Designing a minibinder for a YdhG-like domain-containing protein

The target is a YdhG-like domain-containing protein: MSEIKTKPSDFDIDKFLMSVEPEKKRVDSLELKKLFDSVVKEKPSLWNNNMIGYGSYHYKSDRSKQEGDWPLTGFSPRKQYIAIYIISGVNNYKDLLSKLGKYKISSGSCIYVNKIEDINFDVLKEIISTSVSDMKKTYKVN

The starting design is a 63-residue helical minibinder: QSPYEESLADFFIAMFQLAEKGVDLENMSFDELKKVGKKVFPDYPDKEIEFHVKKYQEYLKNQ

Here is the predicted structure of the unmutated complex.
């Protein structure tokens, strides 16, 4: 659990989601998965035992031996929030973010929400859909 | 288990993106990586950044 993997795992996503506590976060996470499934055609996998990541792309550093795969987008239920990953960078979507609702941003790629009622799902769908399209313009995706 | 493990992926994503942009993270010291981490995650406690940097350096050694 303390080690980051740059590959998806074969852990069962449904089993992971049913283990999420408390019940409110589990319900929110199930609803959020439905939203992601509706806008991302790439298949989800469990990454790092706690992240539901959709599809993958390959990154390779020009200046080091760092190389691996990472999901295009996804989300992770956390103890105090749910993390939503917009890998293309959230700064590309400032107009949409202004309509999203109540959230925090960290690192420029992570949207943190306390509960799904705090955000507009139609706006979130558009952010996710556009971010995946933007990733496909930059990377060869799977 | 450290309370900072669940956010470890967030730290790694940020480091991957910096490395992709040409930042030479592999040759940075612990203190240099900590400064990078604090800049990217200004709201994280210092102990969380330190935990993430240690895990990232372990990852780099195992590549």
């Amino acid at each position: 659990m303390s080690e980051i993997k740059t590959k998806p795992s074969d852990f069962d996503i449904d089993k992971f989601l049913m283990s999420v506590e408390p019940e409110k976060k589990r319900v929110d996470s199930l609803e959020l998965k439905k939203l992601f499934d509706s806008v991302v055609k790439e298949k989800p996998s469990l990454w790092n035992n706690n992240m539901i990541g959709y599809g993958s792309y390959h990154y390779k550093s020009d200046r080091s031996k760092q190389e691996g795969d990472w999901p295009l987008t996804g989300f992770s239920p956390r103890k105090q929030y749910i993390a939503i990953y917009i890998i293309s960078g959230v700064n590309n979507y400032k107009d949409l973010l202004s309509k999203l609702g109540k959230y925090k941003i960290s690192s420029g790629s992570c949207i943190y929400v306390n509960k799904i009622e705090d955000i507009n799902f139609d706006v979130l769908k558009e952010i996710i859909s556009t971010s995946v399209s933007d990733m496909k313009k930059t990377y060869k995706v799977n | 288990q450290s309370p900072y493990e669940e956010s470890l992926a967030d730290f790694f994503i940020a480091m991957f993106q910096l490395a992709e942009k040409g930042v030479d993270l592999e040759n940075m010291s612990f203190d240099e990586l900590k400064k990078v981490g604090k800049k990217v995650f200004p709201d994280y406690p210092d102990k969380e950044i330190e935990f993430h940097v240690k895990k990232y350096q372990e990852y780099l050694k195992n590549q």

The site spans strands bearing the target's Tyr59, Trp70, Tyr85 and Tyr112, along with neighbouring loops. The binder's first helix makes most of the contacts, setting Ile13 against aromatic side chains and pairing Asp10 with target Arg78. Its loops and other helices add further contacts. All structures and effects on binding here are computed predictions, not measurements.

1. Is there any binding benefit from A9E with I13N? None: the pair is a predicted liability. In the binder's first helix, Ala9 and Ile13 both rest on target Trp70, and the isoleucine also meets target Tyr85 and Ile87. The variant has no reliable placement. Burying polar groups on this greasy patch may be costly, though neither substitution is tested alone. The starting design remains the current lead.

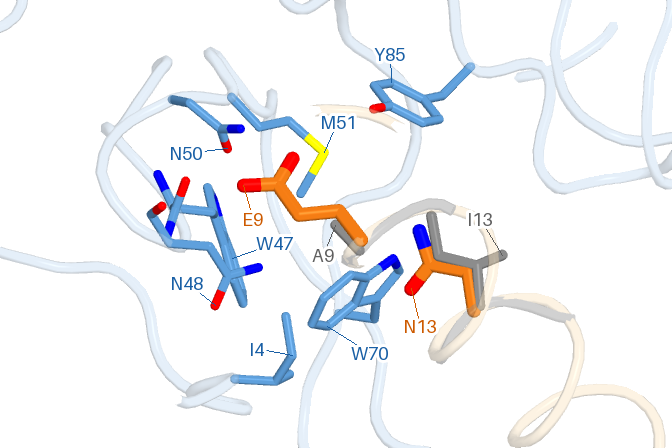
A9E and I13N overlaid on the earlier pose near target Trp70 and Tyr85, with old side chains gray, new ones orange and target residues blue. In every panel, a dashed line is a polar contact in that particular model; the discussion ignores those that don't recur across predictions.

2. Does S7A with E26S weaken or strengthen the association? It is predicted to weaken it. Binder Ser7, in the first helix, only grazes target Arg78 and Tyr81, while the binder's loop residue Glu26 lies against target Ser64 and hydrogen-bonds to the Lys65 backbone. Serine may be too short to do the same, but the variant's position is uncertain and either change could be responsible.

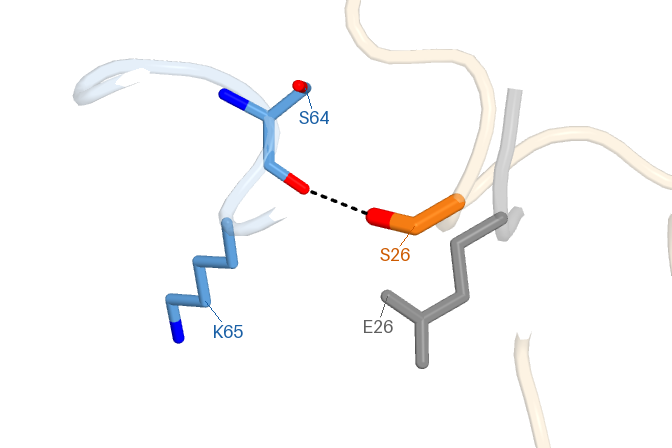
E26S beside target Ser64 and Lys65.

3. Does the binder bind better with Y44F? Yes, predicted binding is better. The binder's loop residue Tyr44 hydrogen-bonds to target Tyr112, whereas phenylalanine, lacking the hydroxyl, packs against it. Nonpolar contact seems to suit this spot. Elsewhere, binder Asp43 gains contact with target Lys104, and binder Ile13 loses target Ile87. This variant becomes the current lead.

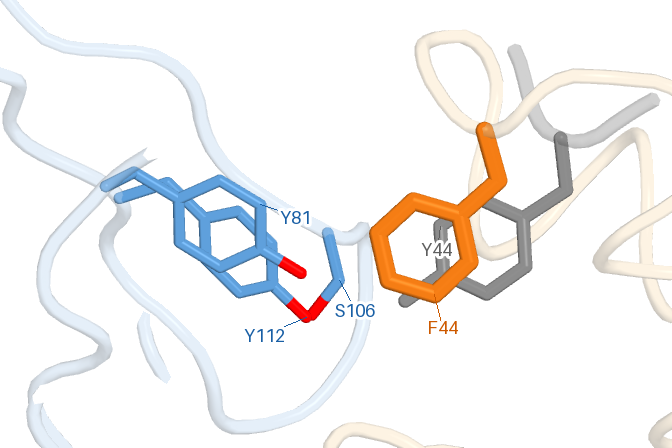
Y44F with target Tyr81, Ser106 and Tyr112.

4. Is the A9N variant a stronger binder? No, it is modelled as weaker. Binder Asn9 keeps alanine's contact with target Trp70 and adds hydrogen bonds to target Asn48 and Asn50. Binder Ile13 regains target Ile87, while binder Asp43 loses target Lys104. These contacts do not readily explain the decline, and the substitution is set aside.

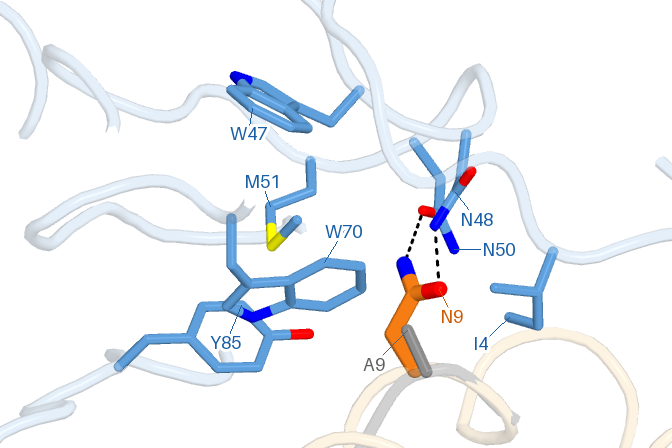
A9N among target Asn48, Asn50 and Trp70.

5. Does Q17T with F44L bring any benefit? None: it is a large predicted liability. Binder Gln17, in the first helix, hydrogen-bonds to target Ser109 and the Ile87 backbone, and binder Phe44 leans on target Tyr112. No dependable pose emerges. Threonine lacks glutamine's reach and leucine lacks the ring, so either could plausibly cost a contact.

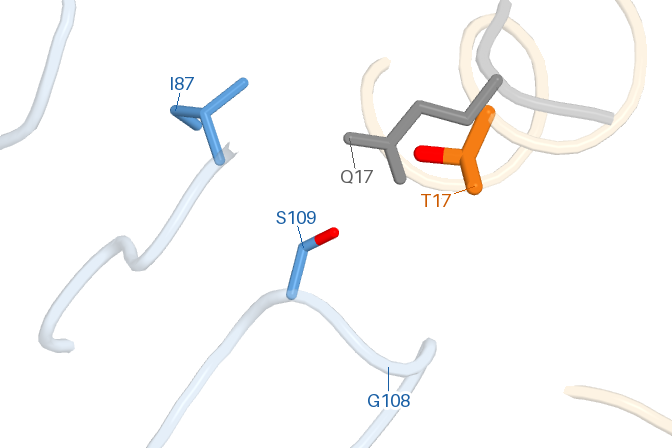
Q17T near target Ile87, Gly108 and Ser109.

6. Does E6Y weaken or strengthen the association? It greatly weakens the computed association. Early in the first helix, binder Glu6 lies against target Arg78 and makes backbone-mediated hydrogen bonds with target Asn50, Arg78 and Lys79. The variant cannot be placed with confidence. A bulky neutral ring probably suits this basic loop less well than a carboxylate does.

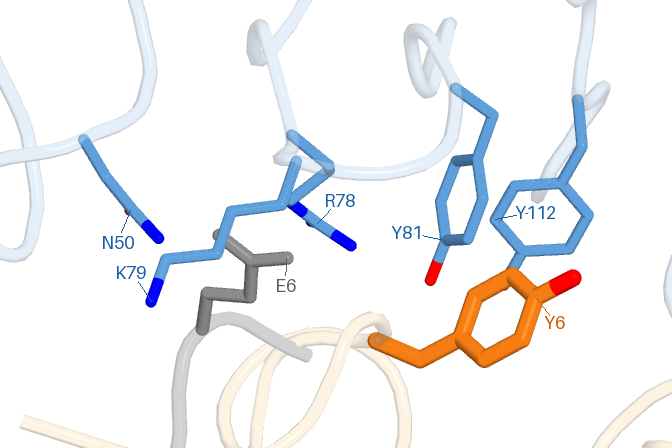
E6Y overlaid on the earlier pose near target Asn50, Arg78 and Lys79.

7. Does the binder bind better with F16S and V23G? Yes, it is predicted to bind far better. In the first helix, binder Phe16 contacts target Tyr59 and Gln66; serine keeps Tyr59 and hydrogen-bonds to target Trp70. Binder Phe12, Ile13 and Glu20 gain packing against target Trp70, Ile87 and Tyr59 respectively, though binder Asp43 loses target Lys104. The smaller side chain may let the helix settle more snugly. Binder position 23 makes no lasting contact either way, but glycine could relax its loop, so the credit belongs to the pair. Both enter the current lead.

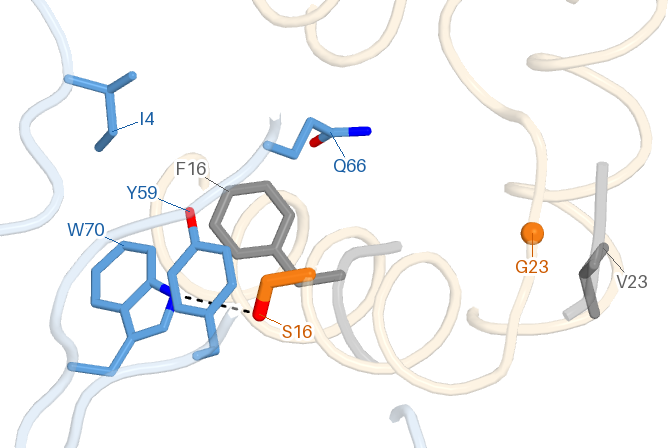
F16S and V23G, with target Tyr59, Gln66 and Trp70.

8. Is the D24E variant a stronger binder? No, it is predicted to be far weaker. The binder's loop residue Asp24 only brushes target Arg63, and the variant's placement is unresolved. So marginal a contact does not explain the loss, especially with the charge preserved.

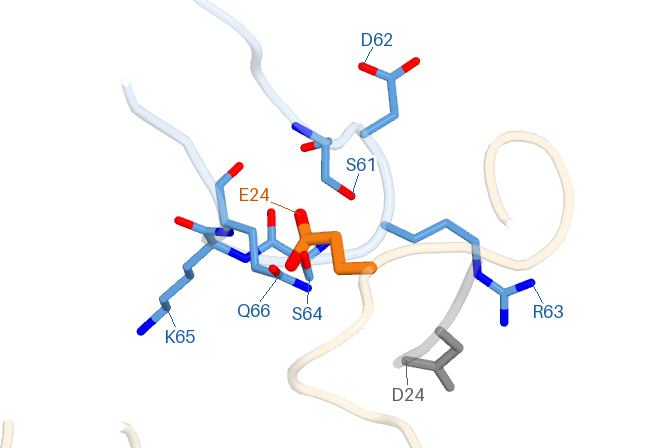
D24E overlaid on the earlier pose near target Arg63 and Ser64.

9. Is there any benefit from A19Q? None: predicted binding falls sharply. Binder Ala19, late in the first helix, hydrogen-bonds through its backbone to target Ser61. The variant has no trustworthy pose. Glutamine has the same backbone, but its longer side chain may obstruct so close an approach.

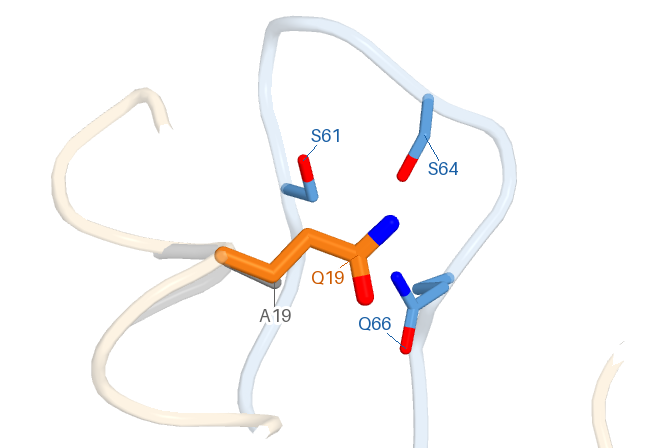
A19Q overlaid on the earlier pose near target Ser61, Ser64 and Gln66.

10. Does F41A weaken or strengthen the association? It is expected to weaken it severely. The binder's loop residue Phe41 rests against target Ser107, and with alanine the complex is poorly defined. Removing the ring may cost both that packing and support for the binder's own loop.

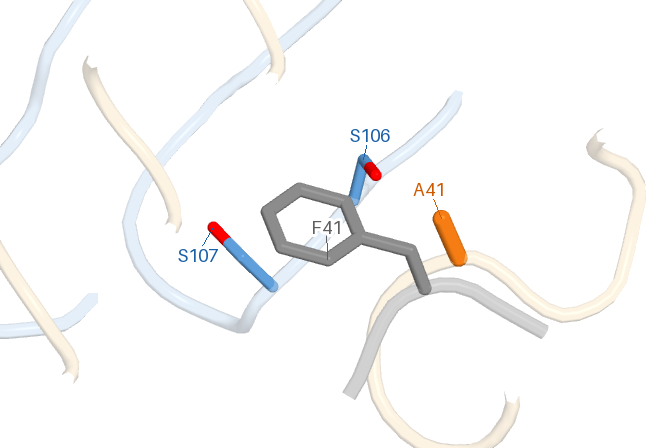
F41A overlaid on the earlier pose beside target Ser106 and Ser107.

11. Does the binder bind better with D24Y? No, modelled binding is far worse. Binder Asp24 scarcely reaches target Arg63, and tyrosine gives no reliable pose. Since glutamate also fares badly, aspartate's short side chain may help shape the binder's loop, something the interface contacts cannot confirm.

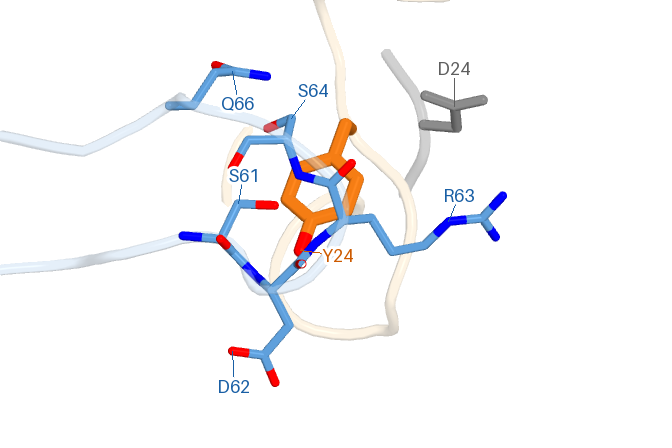
D24Y overlaid on the earlier pose near target Asp62 and Arg63.

12. Is the I13W variant a stronger binder? No, it is computed to be much weaker. Binder Ile13 nestles among target Trp70, Tyr85 and Ile87, while the variant's position is uncertain. Tryptophan is probably too large. A need for compact, nonpolar packing would also fit the asparagine result in trial 1.

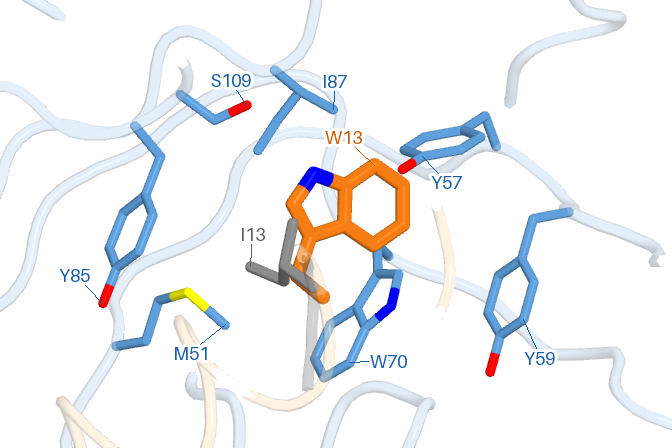
I13W overlaid on the earlier pose among target Trp70, Tyr85 and Ile87.

13. Does F41N offer any binding benefit? None: it is a major predicted liability. Binder Phe41 contacts target Ser107, but the asparagine variant has no clear placement. Both a small nonpolar replacement and a polar one fare badly, suggesting that the ring's hydrophobic bulk matters.

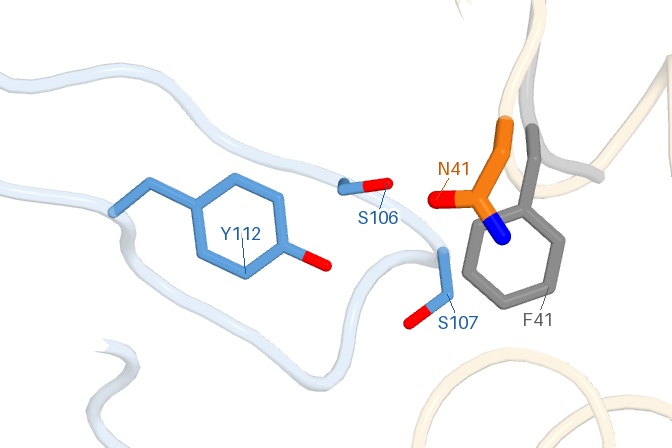
F41N overlaid on the earlier pose near target Ser106, Ser107 and Tyr112.

14. Does L8I with D10F weaken or strengthen the association? It weakens predicted binding greatly. Binder Asp10 forms a salt bridge with target Arg78, hydrogen-bonds to target Tyr85 and Tyr112, and touches target Cys110. The variant sits differently: its Phe10 has no stable partner, and its residue 8 moves from target Ile4 to Gly89. Losing the carboxylate network is a likely cause, although L8I may contribute.

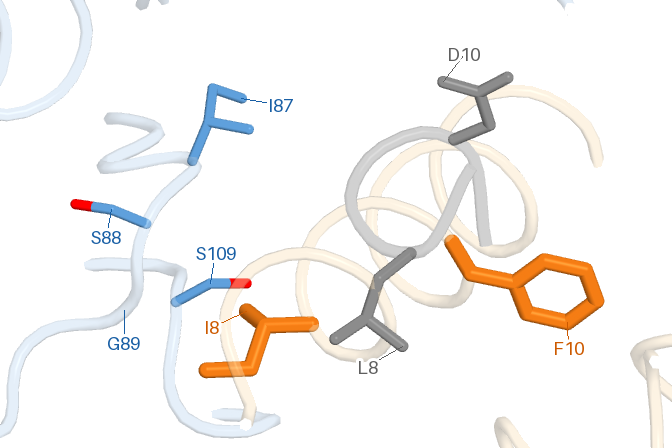
L8I and D10F near target Ile87, Gly89 and Ser109, with the earlier binder overlaid on the variant's pose.

15. Does the binder bind better with P3E and A9N? Yes, predicted binding improves. Binder position 3, at the start of the first helix, has no persistent target contact before or after. Binder Asn9 trades alanine's contact with target Trp70 for hydrogen bonds to target Asn48 and Asn50 and packing against Asn48 and Met51. Binder Ile13 also gains target Met51. A9N alone is unfavorable in trial 4, so the difference may lie in Glu3 or in the background containing Ser16 and Gly23. Both substitutions join the current lead.

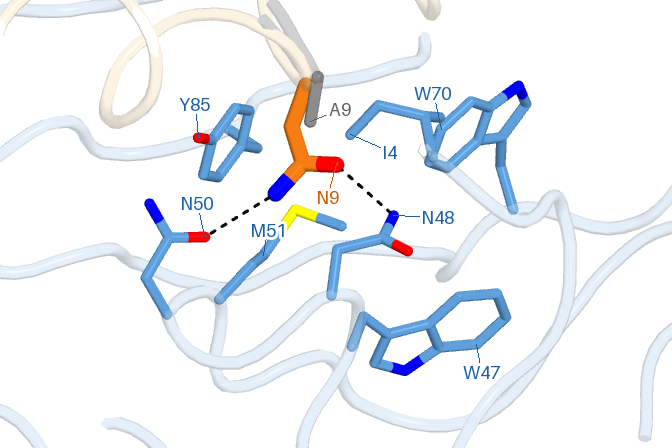
A9N with target Asn48, Asn50, Met51 and Trp70.

16. Is the variant with N9L and F12M a stronger binder? No, it is predicted to be weaker. Binder Leu9 touches target Asn48, Met51 and Trp70 but cannot make asparagine's hydrogen bonds. Binder Met12 keeps phenylalanine's contacts with target Ile4 and Trp70. Binder Ile13, Phe41 and Phe44 lose target Met51, Ser106 and Tyr112 respectively. The missing bonds or this wider loosening may account for the decline, and neither substitution is kept.

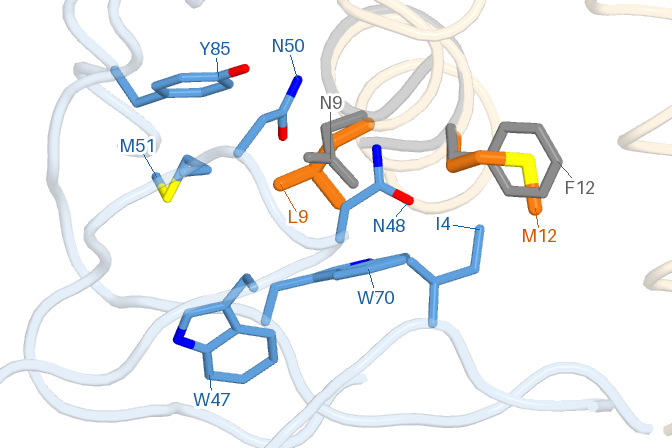
N9L and F12M near target Ile4, Asn48, Met51 and Trp70.

The best design comes from trial 15, carries P3E, A9N, F16S, V23G and Y44F, and is predicted to bind far better than the start: QSEYEESLNDFFIAMSQLAEKGGDLENMSFDELKKVGKKVFPDFPDKEIEFHVKKYQEYLKNQ

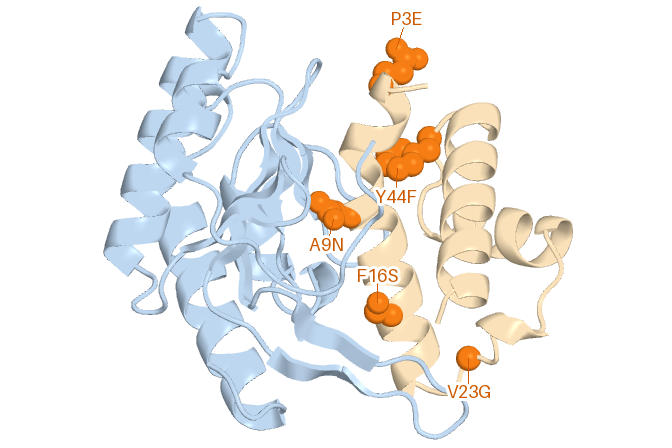
The final complex, with the target pale blue, the binder pale orange and side chains that differ from the start as orange spheres.

The predictions favor a binder whose first helix carries the interface. Acidic Glu6 and Asp10 face the region around target Arg78, compact nonpolar Ile13 meets target Trp70 and Tyr85, and Gln17 reaches target Ser109. Small side chains are favored at binder position 19 and, alongside Gly23, at position 16. Binder Asn9 is favored only in company with Glu3, Ser16 and Gly23, a reminder that extra hydrogen bonds guarantee nothing. In the binder's loops, the predictions prefer phenylalanine at 41 and 44 and aspartate at 24. They argue against replacing the interface acids with rings, enlarging positions 13 or 19, shrinking position 41, or assuming that a residue with little target contact is free to change.